The surface this binder covered was a largely hydrophobic patch where a helix lies beside a short strand, on an aldolase/citrate lyase family protein from Gammaproteobacteria (possibly just one domain of it). The binder was a 125-residue nanobody, numbered here sequentially rather than by an antibody scheme.

Target: MPGSDPRLLVKARTLPTDVVMIDLEDGVAPETRAATREAVARAVSEGGFGPREVVVRINALDTPYGADDLAAIAPAGPDAIVVP

Starting nanobody: QVQLVESGGGSVQAGGSLRLSCAASGSVSNIVLLGWFRQAPGKEREGVAALITADGKTYYANSVKGRFTVSLDNAKNTVYLQMNSLKPEDTALYYCAAWVINPIAGGEYVIKSYWGQGTQVTVSA

Predicted complex (target, then binder):
């Protein structure tokens, strides 16, 4: 799910799934990626996903965004980070 | 599998300096991020400093910018945290962490974290 939409983040907390994937790449406009990164880091660190695995997909590490994504998301404590 | 061992913690007076070390062993070639975290009694663990291994880019918490420096010695697989101008509010248990990248199906990768046991830093007024 795109991480740029706060309504989808709230909805994800209620979905009957074992895994929630929050995407910083697919469906995220390039100009919004830094703000999305920060919002997703806050949402993950705040929790509220219950027993679900939280997975964050970040931008490729060979792009201008990937290193910044990793540095922000890793400390927020998702169960896994996925990279294209 | 990565194992991390921190050292260099101790007690110092305010204004003093300490250098923390974190030796990494195991599958170290796949580490993409090395970081220092700290947890004071009664507080949540917080990120202090991080280093991207590919290009050496560093990141710092605002509370430590200008005072702390993270660095990596690739030959020794050891990350350091140089802590200068220490304040009593820097008192915490300091953890080293590593993020390791591995391939998965579909041409994507997963990144998994490994953590050290922590080393205590105490700063007296």
């Amino acid at each position: 799910m795109p991480g740029s939409d706060p309504r989808l983040l709230v909805k994800a907390r209620t979905l009957p799934t074992d895994v929630v994937m929050i995407d910083l790449e697919d469906g995220v406009a390039p100009e919004t990626r830094a703000a999305t990164r920060e919002a997703v880091a806050r949402a993950v660190s705040e929790g509220g996903f219950g027993p679900r695995e939280v997975v964050v997909r970040i931008n490729a590490l060979d792009t201008p965004y990937g290193a910044d994504d990793l540095a922000a998301i890793a400390p927020a404590g998702p169960d896994a980070i996925v990279v294209p | 599998q990565v194992q991390l061992v921190e050292s260099g913690g101790g007690s110092v007076q305010a204004g003093g300096s300490l250098r923390l070390s974190c030796a990494a062993s195991g599958s170290v070639s796949n580490i993409v991020l090395l970081g220092w975290f700290r947890q004071a009694p009664g507080k949540e663990r917080e990120g202090v400093a991080a280093l991207i291994t590919a290009d050496g880019k560093t990141y710092y918490a605002n509370s430590v910018k200008g005072r702390f420096t993270v660095s990596l010695d690739n030959a020794k697989n050891t990350v350091y945290l140089q802590m200068n101008s220490l304040k009593p509010e820097d008192t915490a248990l300091y953890y080293c962490a590593a993020w390791v990248i591995n391939p998965i199906a579909g041409g994507e990768y997963v990144i998994k974290s490994y953590w050290g046991q922590g080393t205590q830093v105490t700063v007296s007024a």

All structures and binding outcomes here were computed, and none was measured. At the start, the binder's CDR3 ran along the target strand, with Y109 and I111 making backbone hydrogen bonds to target V83 and I81, and E108 forming a salt bridge with target R57. CDR1 and CDR2 rested on the helix around target L70. Every mutation below is in the binder, and each step was built on, and compared with, the best design so far.

Step 1, I111→W + S113→A in CDR3, rendered the binder far more potent in predicted binding. W111 kept isoleucine's backbone bond to target I81 and its contacts with L70, I81 and V83, and the larger ring also reached L61. Where serine had made no steady contact, A113 packed on target D79 and paired with its backbone. The pose shifted: CDR1 eased off target L70 and binder K57 lost its salt bridge to target D68, while framework F37 and R45 engaged target G77 and E44 met target E46. Fuller hydrophobic burial and longer strand pairing may both have helped. Both mutations were carried forward.

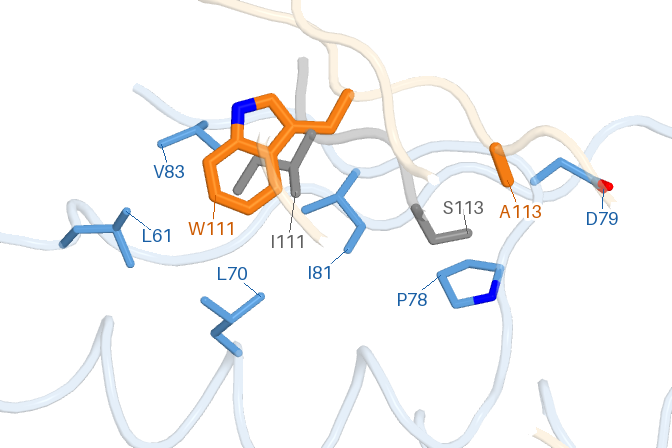
I111→W + S113→A with target L61, L70, D79, I81 and V83, with old side chains in gray, new ones in orange and target residues in blue. Here and below, any dashes link polar atoms that lie close in one sampled model; the description keeps to bonds found in a majority of the models.

Step 2, L33→R + W111→S, produced far looser predicted binding, and the complex could no longer be modelled with confidence. L33 in CDR1 had only grazed target L70, A74 and I81, while W111 had lain against the hydrophobic cluster. Placing a charge beside that patch and swapping the ring for a small polar group were both plausible causes.

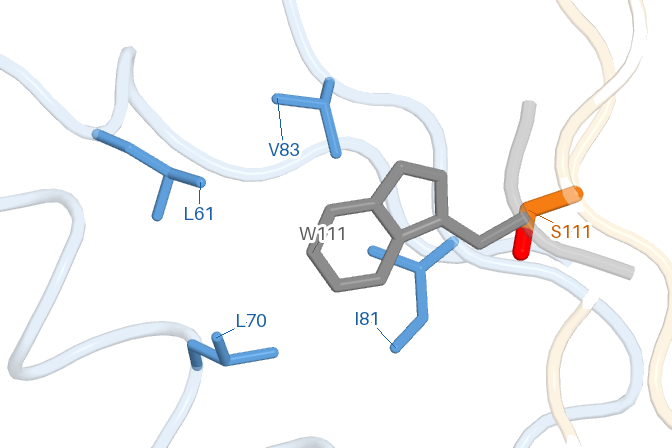
W111→S, laid onto the earlier design's pose, with target L61, L70, I81 and V83.

Step 3 was L33→Y + Y59→T, and the computed verdict was strongly destabilizing for binding. No reliable pose emerged, so the new contacts were unknown. Tyrosine may have been too bulky for leucine's place beside the target helix, but Y59 in CDR2, which had packed on target A71, was shortened at the same time.

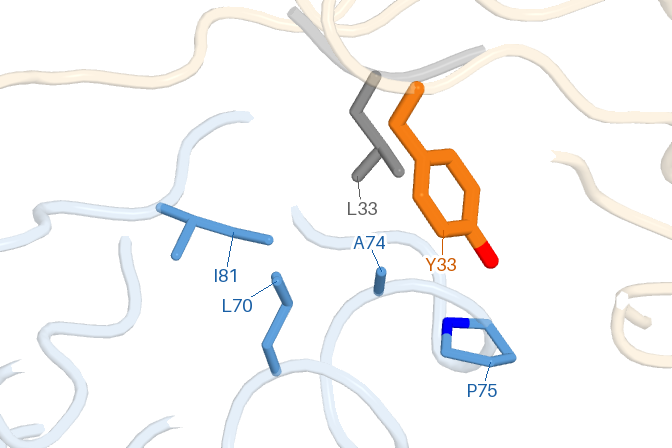
L33→Y with target L70, A74, P75 and I81.

With L33→W + W111→I in step 4, predicted binding went sharply downward, again without a trustworthy pose. Isoleucine at 111 had been compatible with docking in the starting design, which cast suspicion on the large ring at 33, or on the combination. Moving the tryptophan from CDR3 to CDR1 was apparently no fair exchange.

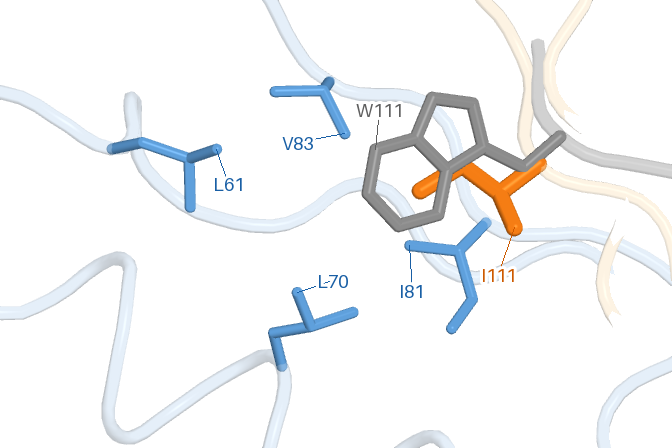
W111→I with target L61, L70, I81 and V83.

Step 5, K112→N + A113→V, likely disfavored complex formation, by the prediction. K112 had formed a salt bridge with target E53, whereas asparagine only brushed E53, D79 and A80. V113 kept alanine's backbone bond and packing with target D79. The lost bridge was the visible difference, though a branched side chain at 113 could also have fitted less comfortably.

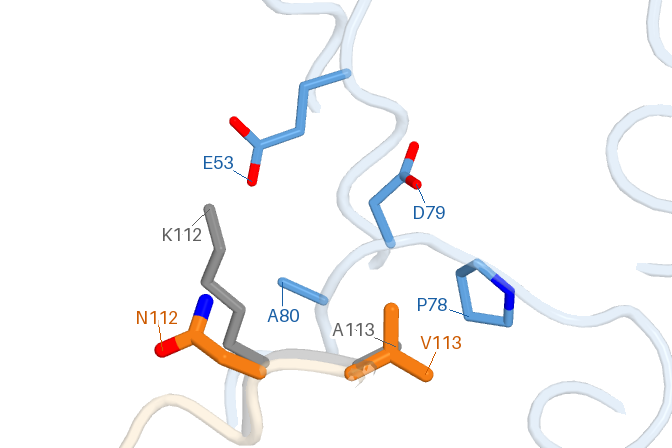
K112→N + A113→V with target E53, P78, D79 and A80.

As a result of W111→V + K112→R in step 6, predicted affinity decreased. Valine held on to target I81, including the backbone bond, but no longer reached L61, L70 or V83. Arginine, despite its positive charge, did not reproduce the bridge to target E53. The pose shifted, with CDR1 returning to target L70 and the framework letting go of target G77 and E46, undoing much of the rearrangement from step 1.

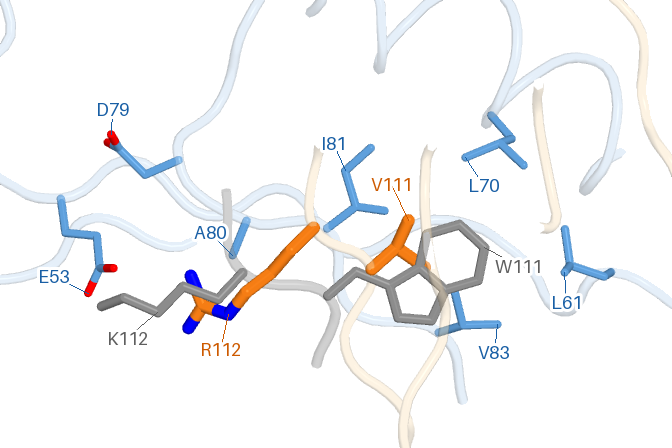
W111→V + K112→R with target E53, L61, L70, I81 and V83.

Step 7, I52→M + Y59→M in CDR2, left the binder neither more nor less potent in predicted binding. M52 packed on target L70, which isoleucine had scarcely reached, and M59 took over tyrosine's contact with target A71. Flexible hydrophobic side chains seemed acceptable against the helix, but the pair offered no net gain and was not kept.

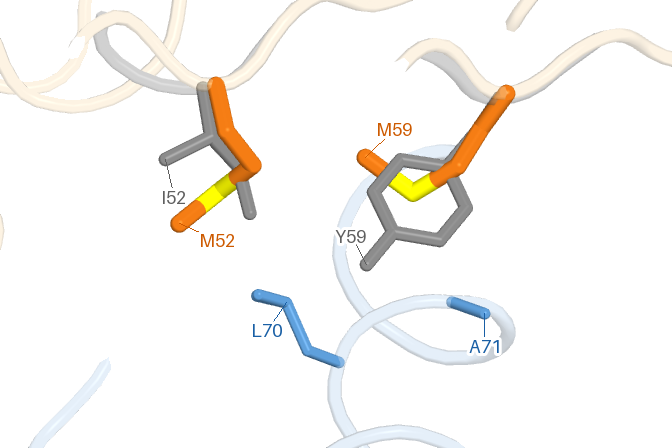
I52→M + Y59→M with target L70 and A71.

Step 8, I104→L + Y109→F, produced roughly equivalent predicted binding. L104 turned a glancing contact with target V82 into real packing. F109 made the same backbone bond to target V83 as tyrosine, suggesting that the hydroxyl was dispensable. The best design so far stayed unchanged.

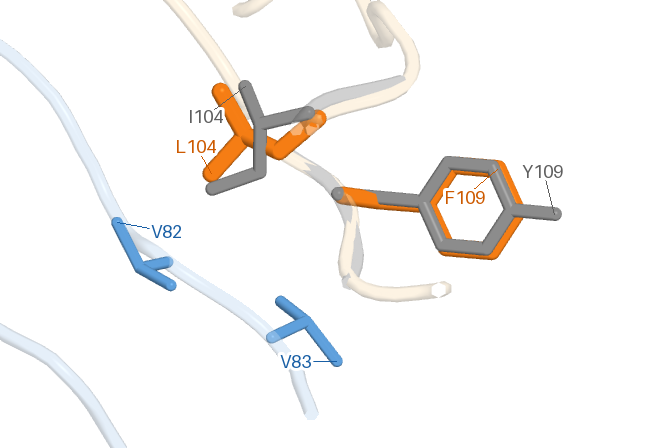
I104→L + Y109→F with target V82 and V83.

Step 9 was W111→I + K112→H, which was computed to be destabilizing for binding. Isoleucine kept target L70, I81 and V83 but fell short of L61, and histidine packed on target A80 instead of bridging to E53. The pose slid much as in step 6. Since A113 was present both times, the large ring at 111 probably helped hold the framework against target G77, although position 112 also changed in both.

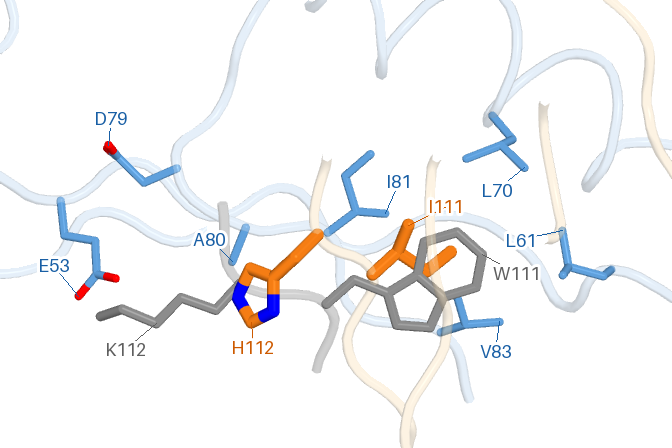
W111→I + K112→H with target E53, L61, L70, A80, I81 and V83.

With Y59→S + K112→I in step 10, predicted binding moved upward. The contacts did not explain this: S59 gave up the packing on target A71, and I112 gave up the bridge to target E53 while only skimming D79 and A80. Isoleucine's preference for strand conformations may have steadied CDR3, or the smaller residue at 59 may have eased the fit. Either way, the salt bridge was not essential, and the pair became part of the best design so far.

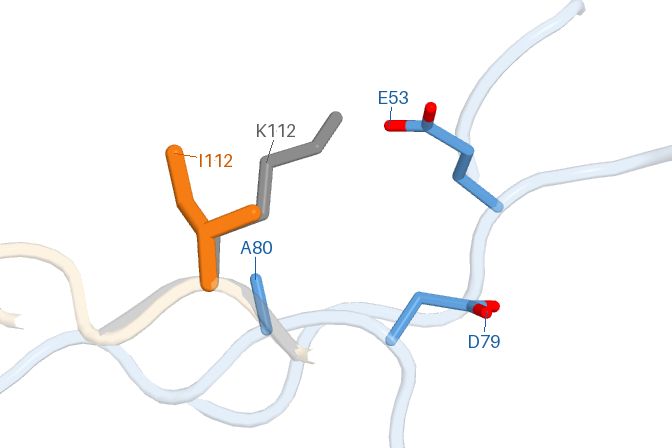
K112→I with target E53, D79 and A80.

Step 11, L33→I + V110→Y, was predicted to disfavor complex formation. Yet contacts were added: I33 packed on target L70 as well as A74, Y110 covered target A80 as well as V82, and binder E108 picked up V82. A poorer fit of the branched residue at 33 or the ring at 110 was possible, but the contacts revealed no cause.

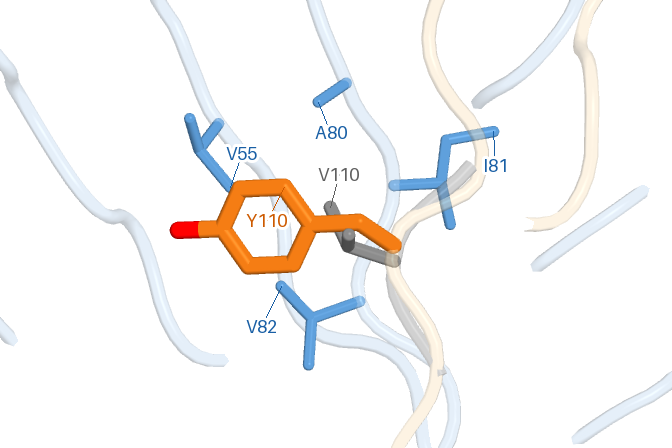
V110→Y with target V55, A80, I81 and V82.

As a result of Y109→N + V110→I in step 12, predicted affinity increased. N109 preserved the backbone bond to target V83, so that bond needed no aromatic ring. I110 extended valine's packing on target V82 to A80. Tyrosine had reached the same residues, so a compact, strand-friendly shape may have mattered more than reach, though asparagine could also have contributed. Both mutations were carried forward.

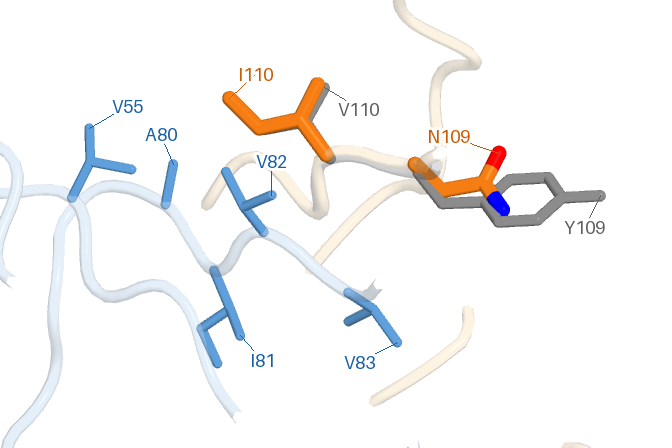
Y109→N + V110→I with target V55, A80, I81, V82 and V83.

Step 13, L33→I + A113→R, rendered the binder less potent in predicted binding. I33 pressed more firmly on target L70. R113 kept alanine's contacts and added a salt bridge with target D79 and a hydrogen bond to the P78 backbone. However, binder R45, G47 and W99 lost their hydrogen bonds to the backbone of target G77, P75 and P78, respectively. The new interactions seemed to come at the expense of an existing network.

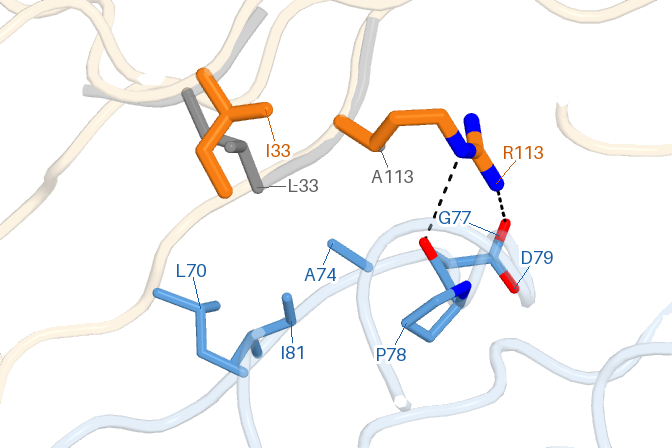
L33→I + A113→R with target L70, A74, G77, P78, D79 and I81.

Step 14, N109→A + I112→P, produced far looser predicted binding and no dependable model of the complex. Tyrosine, phenylalanine and asparagine at 109 had all paired with target V83, so proline was the likelier culprit. Although I112 had made little contact, it sat between two backbone-paired residues, where proline's constrained ring could distort the strand.

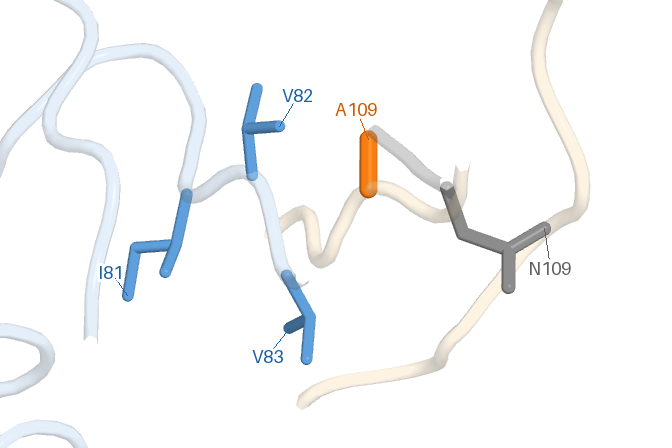
N109→A with target I81, V82 and V83.

Step 15 was I110→P + A113→I, and the prediction was strongly destabilizing for binding, with the docking left uncertain. I110 had packed on target A80 and V82, and A113 on D79. Proline, which lacks a backbone NH and fits strands poorly, may again have disrupted the pairing, and the added bulk at 113 may have contributed.

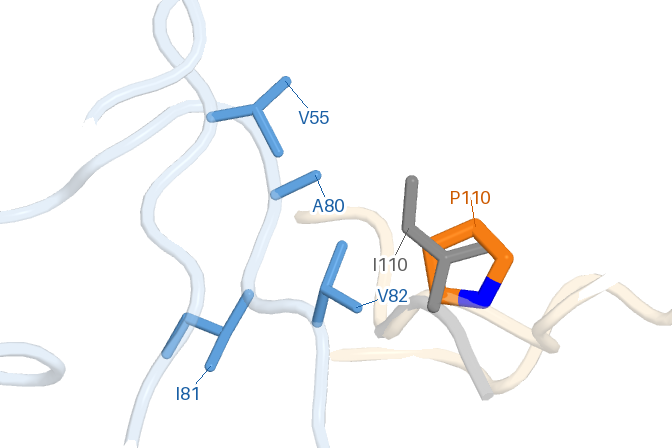
I110→P with target V55, A80, I81 and V82.

With W99→F + I110→F in step 16, predicted binding went steeply downward. W99 in CDR3 had packed on target G77 and I81 and hydrogen-bonded to the P78 backbone. Phenylalanine, which has no ring NH, packed on target A74 and I81 without that bond. F110 kept target V82 but lost A80. Framework F37 and R45 moved from target G77 to A74 and P75, so the grip on this loop appeared to have slipped.

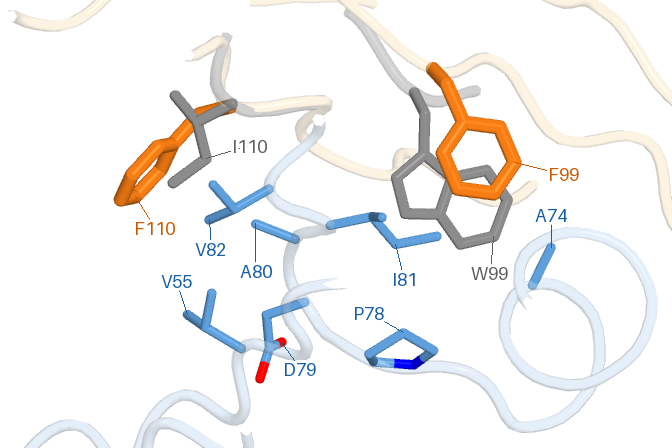
W99→F + I110→F with target A74, P78, A80, I81 and V82.

Step 17, I112→Q + A113→R, strongly disfavored complex formation in the prediction. Q112 gained a hydrogen bond to the backbone of target D79, and R113 again bridged to D79 and bonded to P78. Binder W99 lost its hold on target G77 and P78, and binder E44 left target E46. In both arginine variants, W99 lost its P78 bond as R113 gained one, which suggested competition for the same spot.

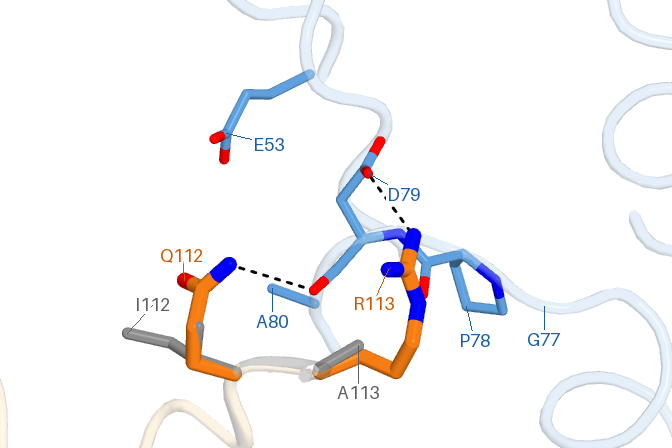
I112→Q + A113→R with target G77, P78, D79 and A80.

The best design overall was the one from step 12, carrying Y59→S + Y109→N + V110→I + I111→W + K112→I + S113→A. Its interface was modelled with confidence, and its predicted binding was far better than that of the starting nanobody.

Final nanobody: QVQLVESGGGSVQAGGSLRLSCAASGSVSNIVLLGWFRQAPGKEREGVAALITADGKTSYANSVKGRFTVSLDNAKNTVYLQMNSLKPEDTALYYCAAWVINPIAGGENIWIAYWGQGTQVTVSA

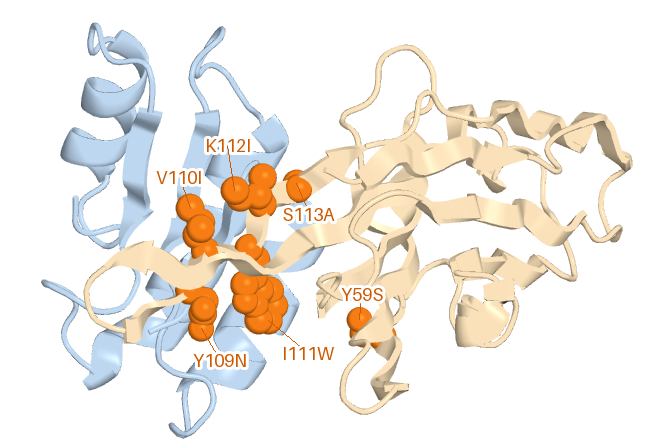
The whole final complex, with the target in pale blue, the binder in pale orange and the side chains that differ from the start as orange spheres.

Taken together, the predictions favored a CDR3 that lay along the target as an extra strand, with binder positions 109, 111 and 113 pairing with the backbone of target V83, I81 and D79. They favored tryptophan at 111 to cover target L61, L70, I81 and V83, isoleucine at 110 over target A80 and V82, isoleucine at 112 and a small alanine at 113. Position 109 accepted quite different side chains, and binder E108 retained its salt bridge with target R57.

The other anchor was the target's P75 to P78 stretch, held by binder W99 and framework F37, R45, G47 and W115. CDR2 seemed to matter less, with serine at 59 making no steady contact. Because mutations always came in pairs, these individual preferences remained inferences. The predictions argued against proline within the paired strand, smaller residues at 99 or 111, aromatic rings at 110, larger residues at 113 and any of the tested replacements for L33, especially bulky or charged ones. Extra salt bridges and hydrogen bonds were not favored when they came with a looser hold on that target loop.